# Antibody replacements at the interface with a DUF3343 domain

The target was a DUF3343 domain-containing protein from a Clostridiaceae bacterium: MYIAIFQNQNECVKVHSLLTKRGIQSDIIATPRKYLRTGSCSYCLRFHPHNIDRVRQSAKSAGIPILAIYKL

The starting Fv, with heavy (HC) and light (LC) chains each numbered sequentially, was: VH: EVQLLESGGGLVQPGGSLRLSCAASGFTFSSSIMSWVRQAPGKGLEWVSAIFFDGDAAYYADSVKGRFTISRDNSKNTLYLQMNSLRDEDTAVYYCAKEKIIGGSLATFDWGQGTLVTVSS VL: DIQMTQSPSSLSASVGDRVTITCQASQDVNDQLNWYQQRPGKAPKLLIFEATKLLTGVPSRFSGSGSGTDFTFTISSLQPEDIATYYCQQLYRIRKTFGQGTKLEIK

The predicted pose of the binder on its target:
């Protein structure tokens, strides 16, 4: 599984909602402490690696930057 | 100091409706995730619902999905729970809760005092 | 949803005893686990967060351990004021489920 880090909780939720509308599986989870950093939110988006391009495209279509993607 | 005061509880018949309110003060309500947690008499705690501060993202326990609606009015610092199609198993003390961050991570809730909802014939 | 299973559901012990309560998650919750104390008619009080971290002002006889799916809550020397029901809660997912509770009584 991958996680995507966003600047704030609103952006994480918006991208998740958009993925749900597009039929793309994802979850919102507590960001693991080792990936928390200044300026990132306590929630992140968890998704299957095969969806990485669709996740990136969905965030871009909403004008929402992804700060980082990590393997979980 | 975070203060949460629930109201709107009472006696209602099965199939009826009730709206709970939670007046909030002592924090920036519009930037806080708000939740409802309930406890049936003599039973454990059950997470019921949460709403994010943009208002569009609401989440529900399976036991209440389709019957309950969480909402918020940021201009009044008030959280709501609209409860429809009430059943006997919805009888509980309902707590308003604010998510609280300790040490930079999600950690717990600040709790209200609770309001009792009784569903019986 | 992630199911949280506590053991035992009730427990009777003497003052000074070591008390151990366990909590098992149906899925990995990392360290996102809280322990609460609830006295009758009161809201739950947080004791331990992030599985092992004692909240400031909570007595040092309380402790927590574990990660992933298996967690333990311990009272090193039971005091009369520790009579309560204890709950675990996972905070890993948005739907922050609780364990069913453990009622602690003094013999």

No affinity was measured, and every structure and binding outcome below is a computed prediction.

## 1. HC Y59N / LC L91F

HC Y59 (CDR-H2) grazed target V13, H16 and I28, while LC L91 (CDR-L3) grazed target A30. The mutant was predicted to be damaging, and the starting design remained the reference. The complex could not be modelled reliably, leaving unclear whether removing one ring or adding the other mattered more.

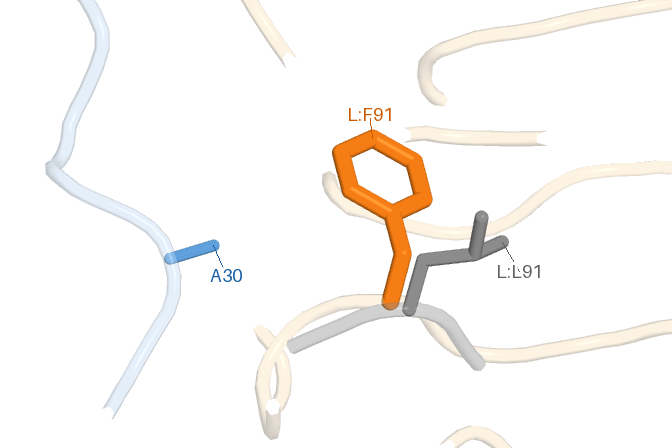
LC L91F near target A30, with the mutant overlaid on the earlier pose (old side chain gray, new orange, target residues blue). Throughout, dashed lines are the polar contacts of just the one model drawn; the text goes by what most predictions agree on, which may be fewer bonds.

## 2. LC Q32Y

LC Q32 (CDR-L1) rested against A30 on a target strand. Tyrosine was predicted to be advantageous and entered the reference. It covered target A30 and R33 and hydrogen-bonded to the backbone of target T31, while LC D31 and E50 also packed against that arginine. The broad ring probably filled this surface better than glutamine.

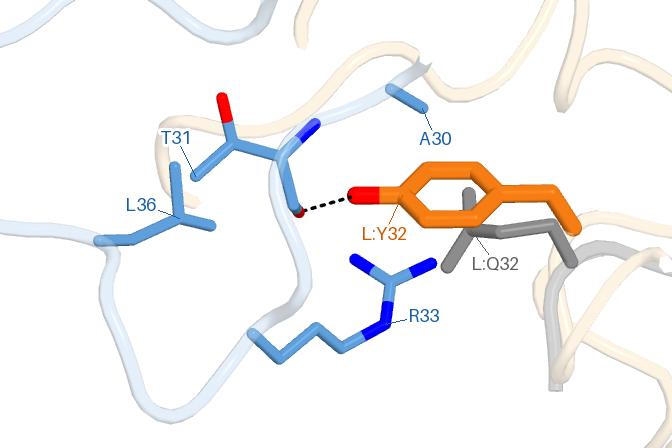
LC Q32Y with target A30, T31, R33 and L36.

## 3. HC F53Y / LC D31N

HC F53 (CDR-H2) lay against target N10, and LC D31 (CDR-L1) formed a salt bridge with target R33. Predicted binding was much weaker, so neither replacement was kept. No dependable pose emerged. Neutralizing the aspartate would remove the salt bridge, although the added hydroxyl may also have contributed.

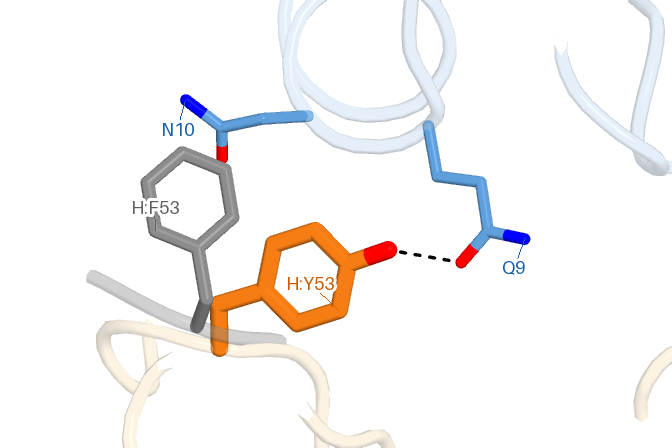
HC F53Y with target Q9 and N10.

## 4. HC F52L / HC G104Y

HC F52 (CDR-H2) packed against Q9 and V13 on a target helix, whereas HC G104 (CDR-H3) only skimmed target L36 and S42. This mutant was expected to be a far weaker binder and was discarded. Its placement was uncertain. Leucine may have covered the helix poorly, or tyrosine may have crowded a loop that needed glycine's flexibility.

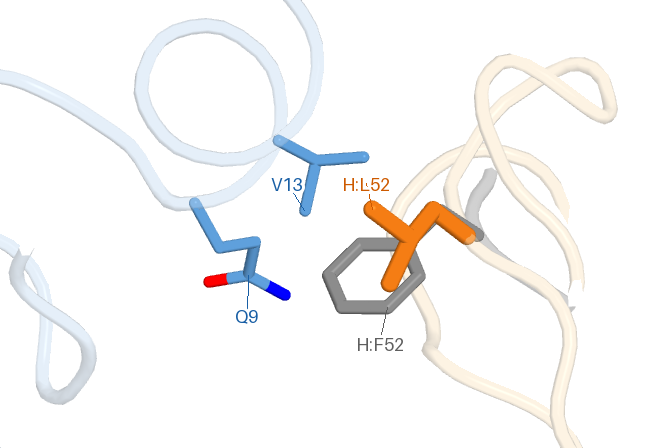
HC F52L near target Q9 and V13, with the mutant overlaid on the earlier pose.

## 5. HC F53S / LC Y32V

These replacements removed the HC ring beside target N10 and the LC ring spanning target A30, T31 and R33. The pair was predicted to be tolerated, with essentially no change, and the reference stood. HC S53 hydrogen-bonded to target N10, and HC D54 packed against it. LC V32 retained only target A30, while LC D31 and HC S105 lost their interactions with target R33. Gains at one patch may have offset losses at the other.

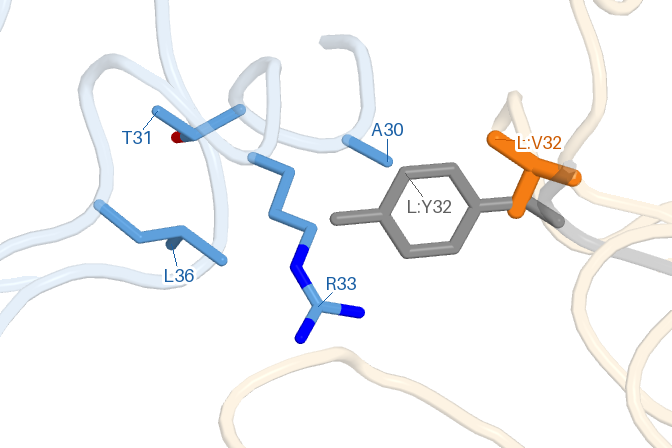
LC Y32V with target A30, T31, R33 and L36.

## 6. HC D54E / HC S105D

HC D54 (CDR-H2) brushed target N10 and K14, and HC S105 (CDR-H3) hydrogen-bonded to target R33. The combination was predicted to be damaging and was dropped. Although both acids might have paired with basic target residues, no reliable pose was obtained, and the cause remained unresolved.

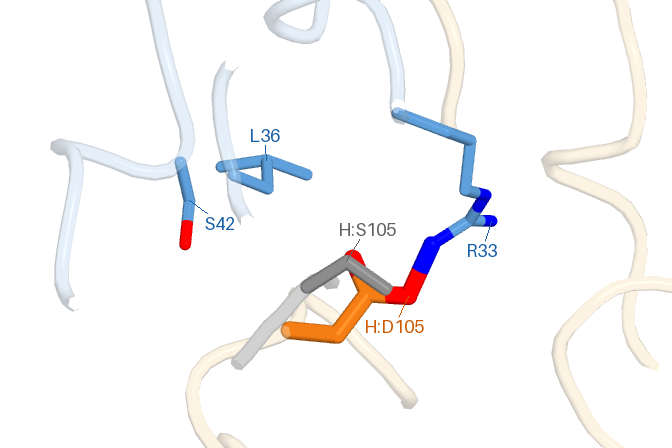
HC S105D with target R33, L36 and S42.

## 7. LC Y32E / LC Y92L

LC Y32 spanned target A30, T31 and R33. LC Y92 (CDR-L3) lay against target I29 and shared a backbone hydrogen bond with target A30. Much weaker binding was predicted, and both tyrosines stayed. The mutant could not be placed with confidence. Losing both rings plausibly stripped too much packing from the strand, and glutamate would have brought charge beside nonpolar target A30.

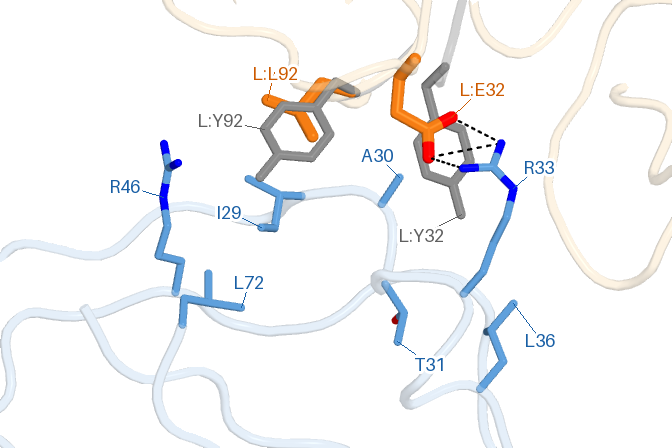
LC Y32E/Y92L with target I29, A30, T31, R33, L36, R46 and L72.

## 8. HC I33A / HC F109G

HC I33 (CDR-H1) lightly touched target Q9 and Y43; HC F109 (CDR-H3) had no persistent target contact. The mutant was expected to be a weaker binder and was not retained. With no trustworthy pose, the contacts offered little explanation, though such truncations could have removed support for the antibody's own loops.

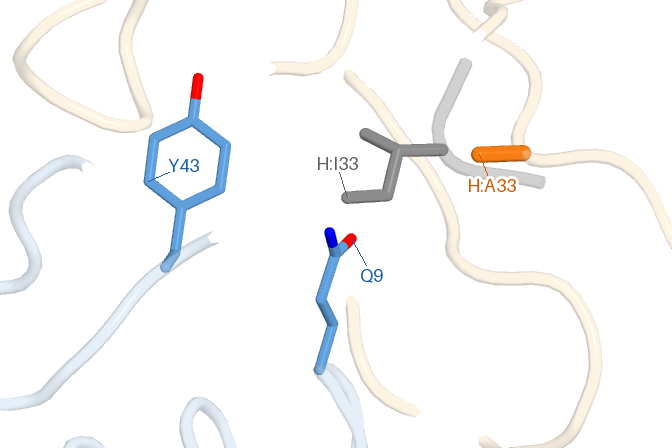
HC I33A with target Q9 and Y43.

## 9. HC D54V / HC I101L

HC D54 sat at the edge of target N10 and K14, and HC I101 (CDR-H3) just reached target S42. Predicted binding was stronger, and both replacements joined the reference. HC V54 packed against target N10, HC L101 still only grazed target S42, and HC L106 lost its packing with target Y43. A compact, uncharged side chain may suit the helix better than either acid tried at HC 54, but valine was never tested alone.

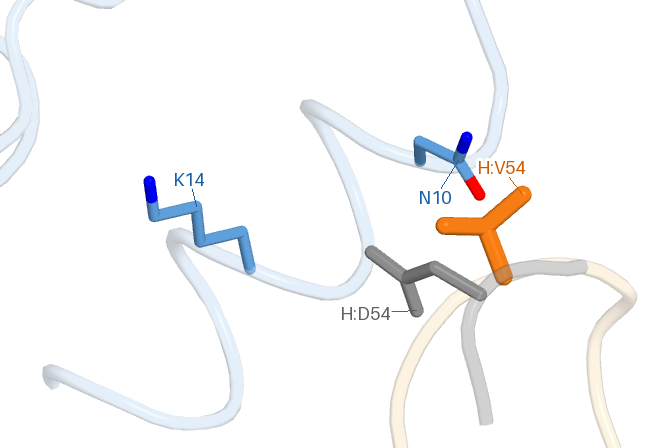
HC D54V with target N10 and K14.

## 10. LC D31Y / LC R93D

LC D31 was salt-bridged to target R33, while LC R93 (CDR-L3) lay near the similarly charged target R46. Together the replacements were predicted to be severely damaging, leaving the reference unchanged. No pose was convincing. Any relief of repulsion was possibly outweighed by losing the salt bridge, or by placing an acid near target D27, which LC R93 had paired with in the starting design.

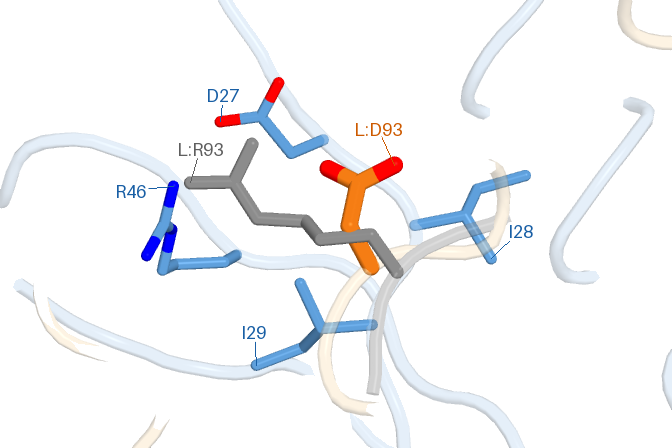
LC R93D with target D27, I28, I29 and R46.

## 11. HC Y59F / HC S105N

HC Y59 made glancing contact with target V13, H16 and I28, and HC S105 hydrogen-bonded to target R33. Weaker binding was predicted, and the pair was set aside. HC F59 packed against target H16 and HC L106 regained target Y43, but HC N105 merely brushed target R33 and L36. The lost hydrogen bond may have outweighed the added packing, although the tyrosine hydroxyl could also have mattered.

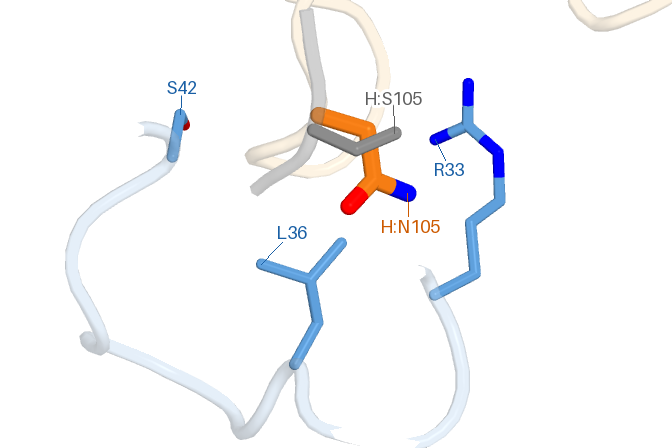
HC S105N with target R33, L36 and S42.

## 12. HC F53P / LC Y32F

HC F53 rested on target Q9 and N10. LC Y32 covered target A30, T31 and R33, with a hydrogen bond to the T31 backbone. This mutant was expected to be a far stronger binder and became the reference. LC F32 gave up that bond and lay across target A30, T31 and P32, while HC P53 scarcely reached target N10. Phenylalanine may have suited this largely nonpolar patch, and proline may have stiffened CDR-H2; their contributions were not separated.

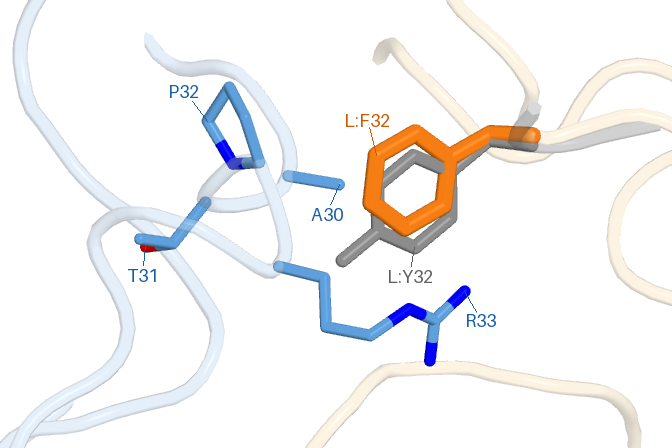
LC Y32F with target A30, T31, P32 and R33.

## 13. LC I94F

LC I94 (CDR-L3) packed against I28 on the target strand. Phenylalanine was predicted to be highly damaging, so isoleucine was retained. The ring met target Y43 instead of I28, and HC Y59 gained packing and a hydrogen bond with target H16. Since this replacement was made alone, it suggested that a branched aliphatic group fitted against target I28 better than a bulky ring.

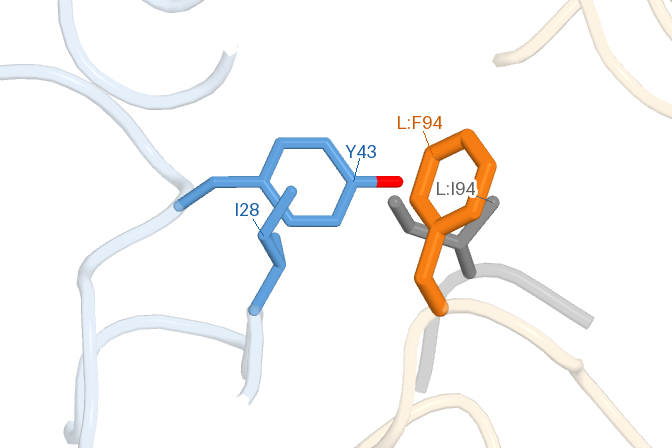
LC I94F with target I28 and Y43.

## 14. HC A57L / LC F32Y

HC A57 (CDR-H2) was in slight contact with target V13, and LC F32 covered target A30, T31 and P32. Predicted binding was far weaker, and the reference was kept. LC Y32 recovered its hydrogen bond and contact with target R33 but left target P32. HC L57 packed against target V13, while HC F52 lost target Q9. Leucine may have displaced that neighbouring ring, the tyrosine may have fitted less well, or both.

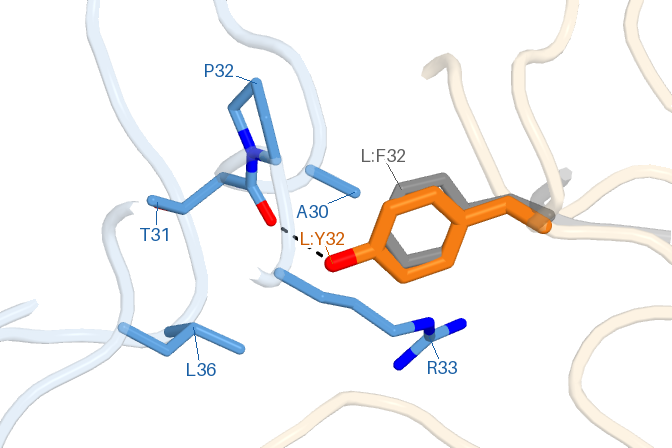
LC F32Y with target A30, T31, P32, R33 and L36.

## 15. HC I33L / HC G55L

HC I33 packed against target Q9 and Y43, whereas HC G55 (CDR-H2) made no lasting contact. The mutant was expected to be a weaker binder and was not adopted. HC L33 kept target Y43 but lost Q9, and HC L55 reached target K14. Isoleucine's branching may have bridged its partners better, or replacing glycine may have strained the loop.

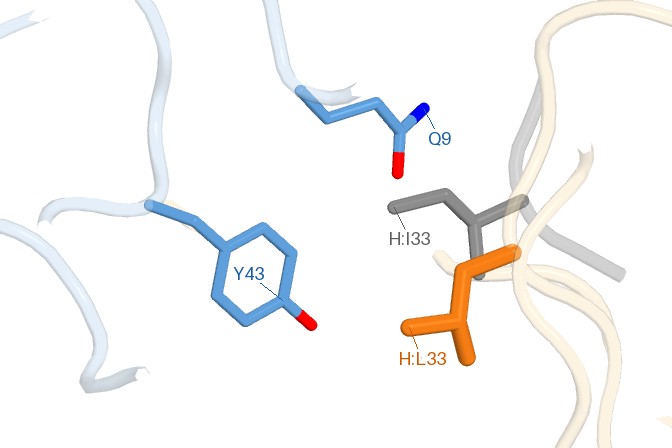
HC I33L with target Q9 and Y43.

## The resulting design and the target's preferences

The best design carried HC F53P/D54V/I101L and LC Q32F, and was predicted to bind far more strongly than the start: VH: EVQLLESGGGLVQPGGSLRLSCAASGFTFSSSIMSWVRQAPGKGLEWVSAIFPVGDAAYYADSVKGRFTISRDNSKNTLYLQMNSLRDEDTAVYYCAKEKLIGGSLATFDWGQGTLVTVSS VL: DIQMTQSPSSLSASVGDRVTITCQASQDVNDFLNWYQQRPGKAPKLLIFEATKLLTGVPSRFSGSGSGTDFTFTISSLQPEDIATYYCQQLYRIRKTFGQGTKLEIK

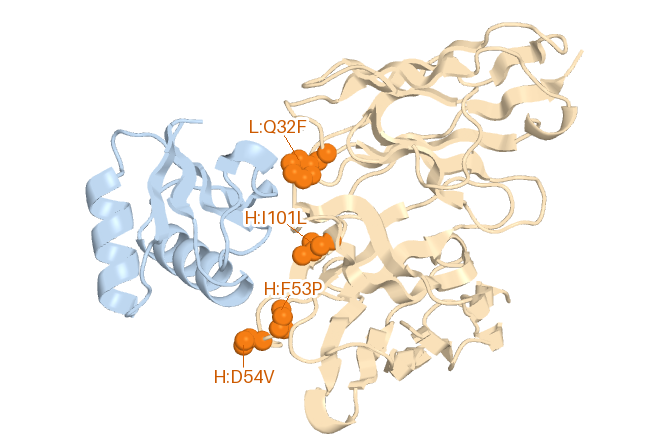
The final complex, with the target pale blue, the binder pale orange and side chains that differ from the start as orange spheres.

The predictions favored nonpolar coverage of target I28 to P32: isoleucine at LC 94, tyrosine at LC 92 and a ring at LC 32, with phenylalanine in the best combination. Around target Q9, N10 and V13, they favored HC I33 and F52 beside compact residues at HC 53, 54 and 57. Polar anchors completed the modelled interface: LC D31 and E50 paired with target R33, LC R93 paired with target D27, and HC E99 and LC K96 hydrogen-bonded to target Y43.

The clearest thing to avoid was phenylalanine at LC 94. Removing the acid at LC 31, replacing HC S105, Y59 or I33, and enlarging the loop glycines also accompanied weaker predicted binding, though always alongside a second replacement.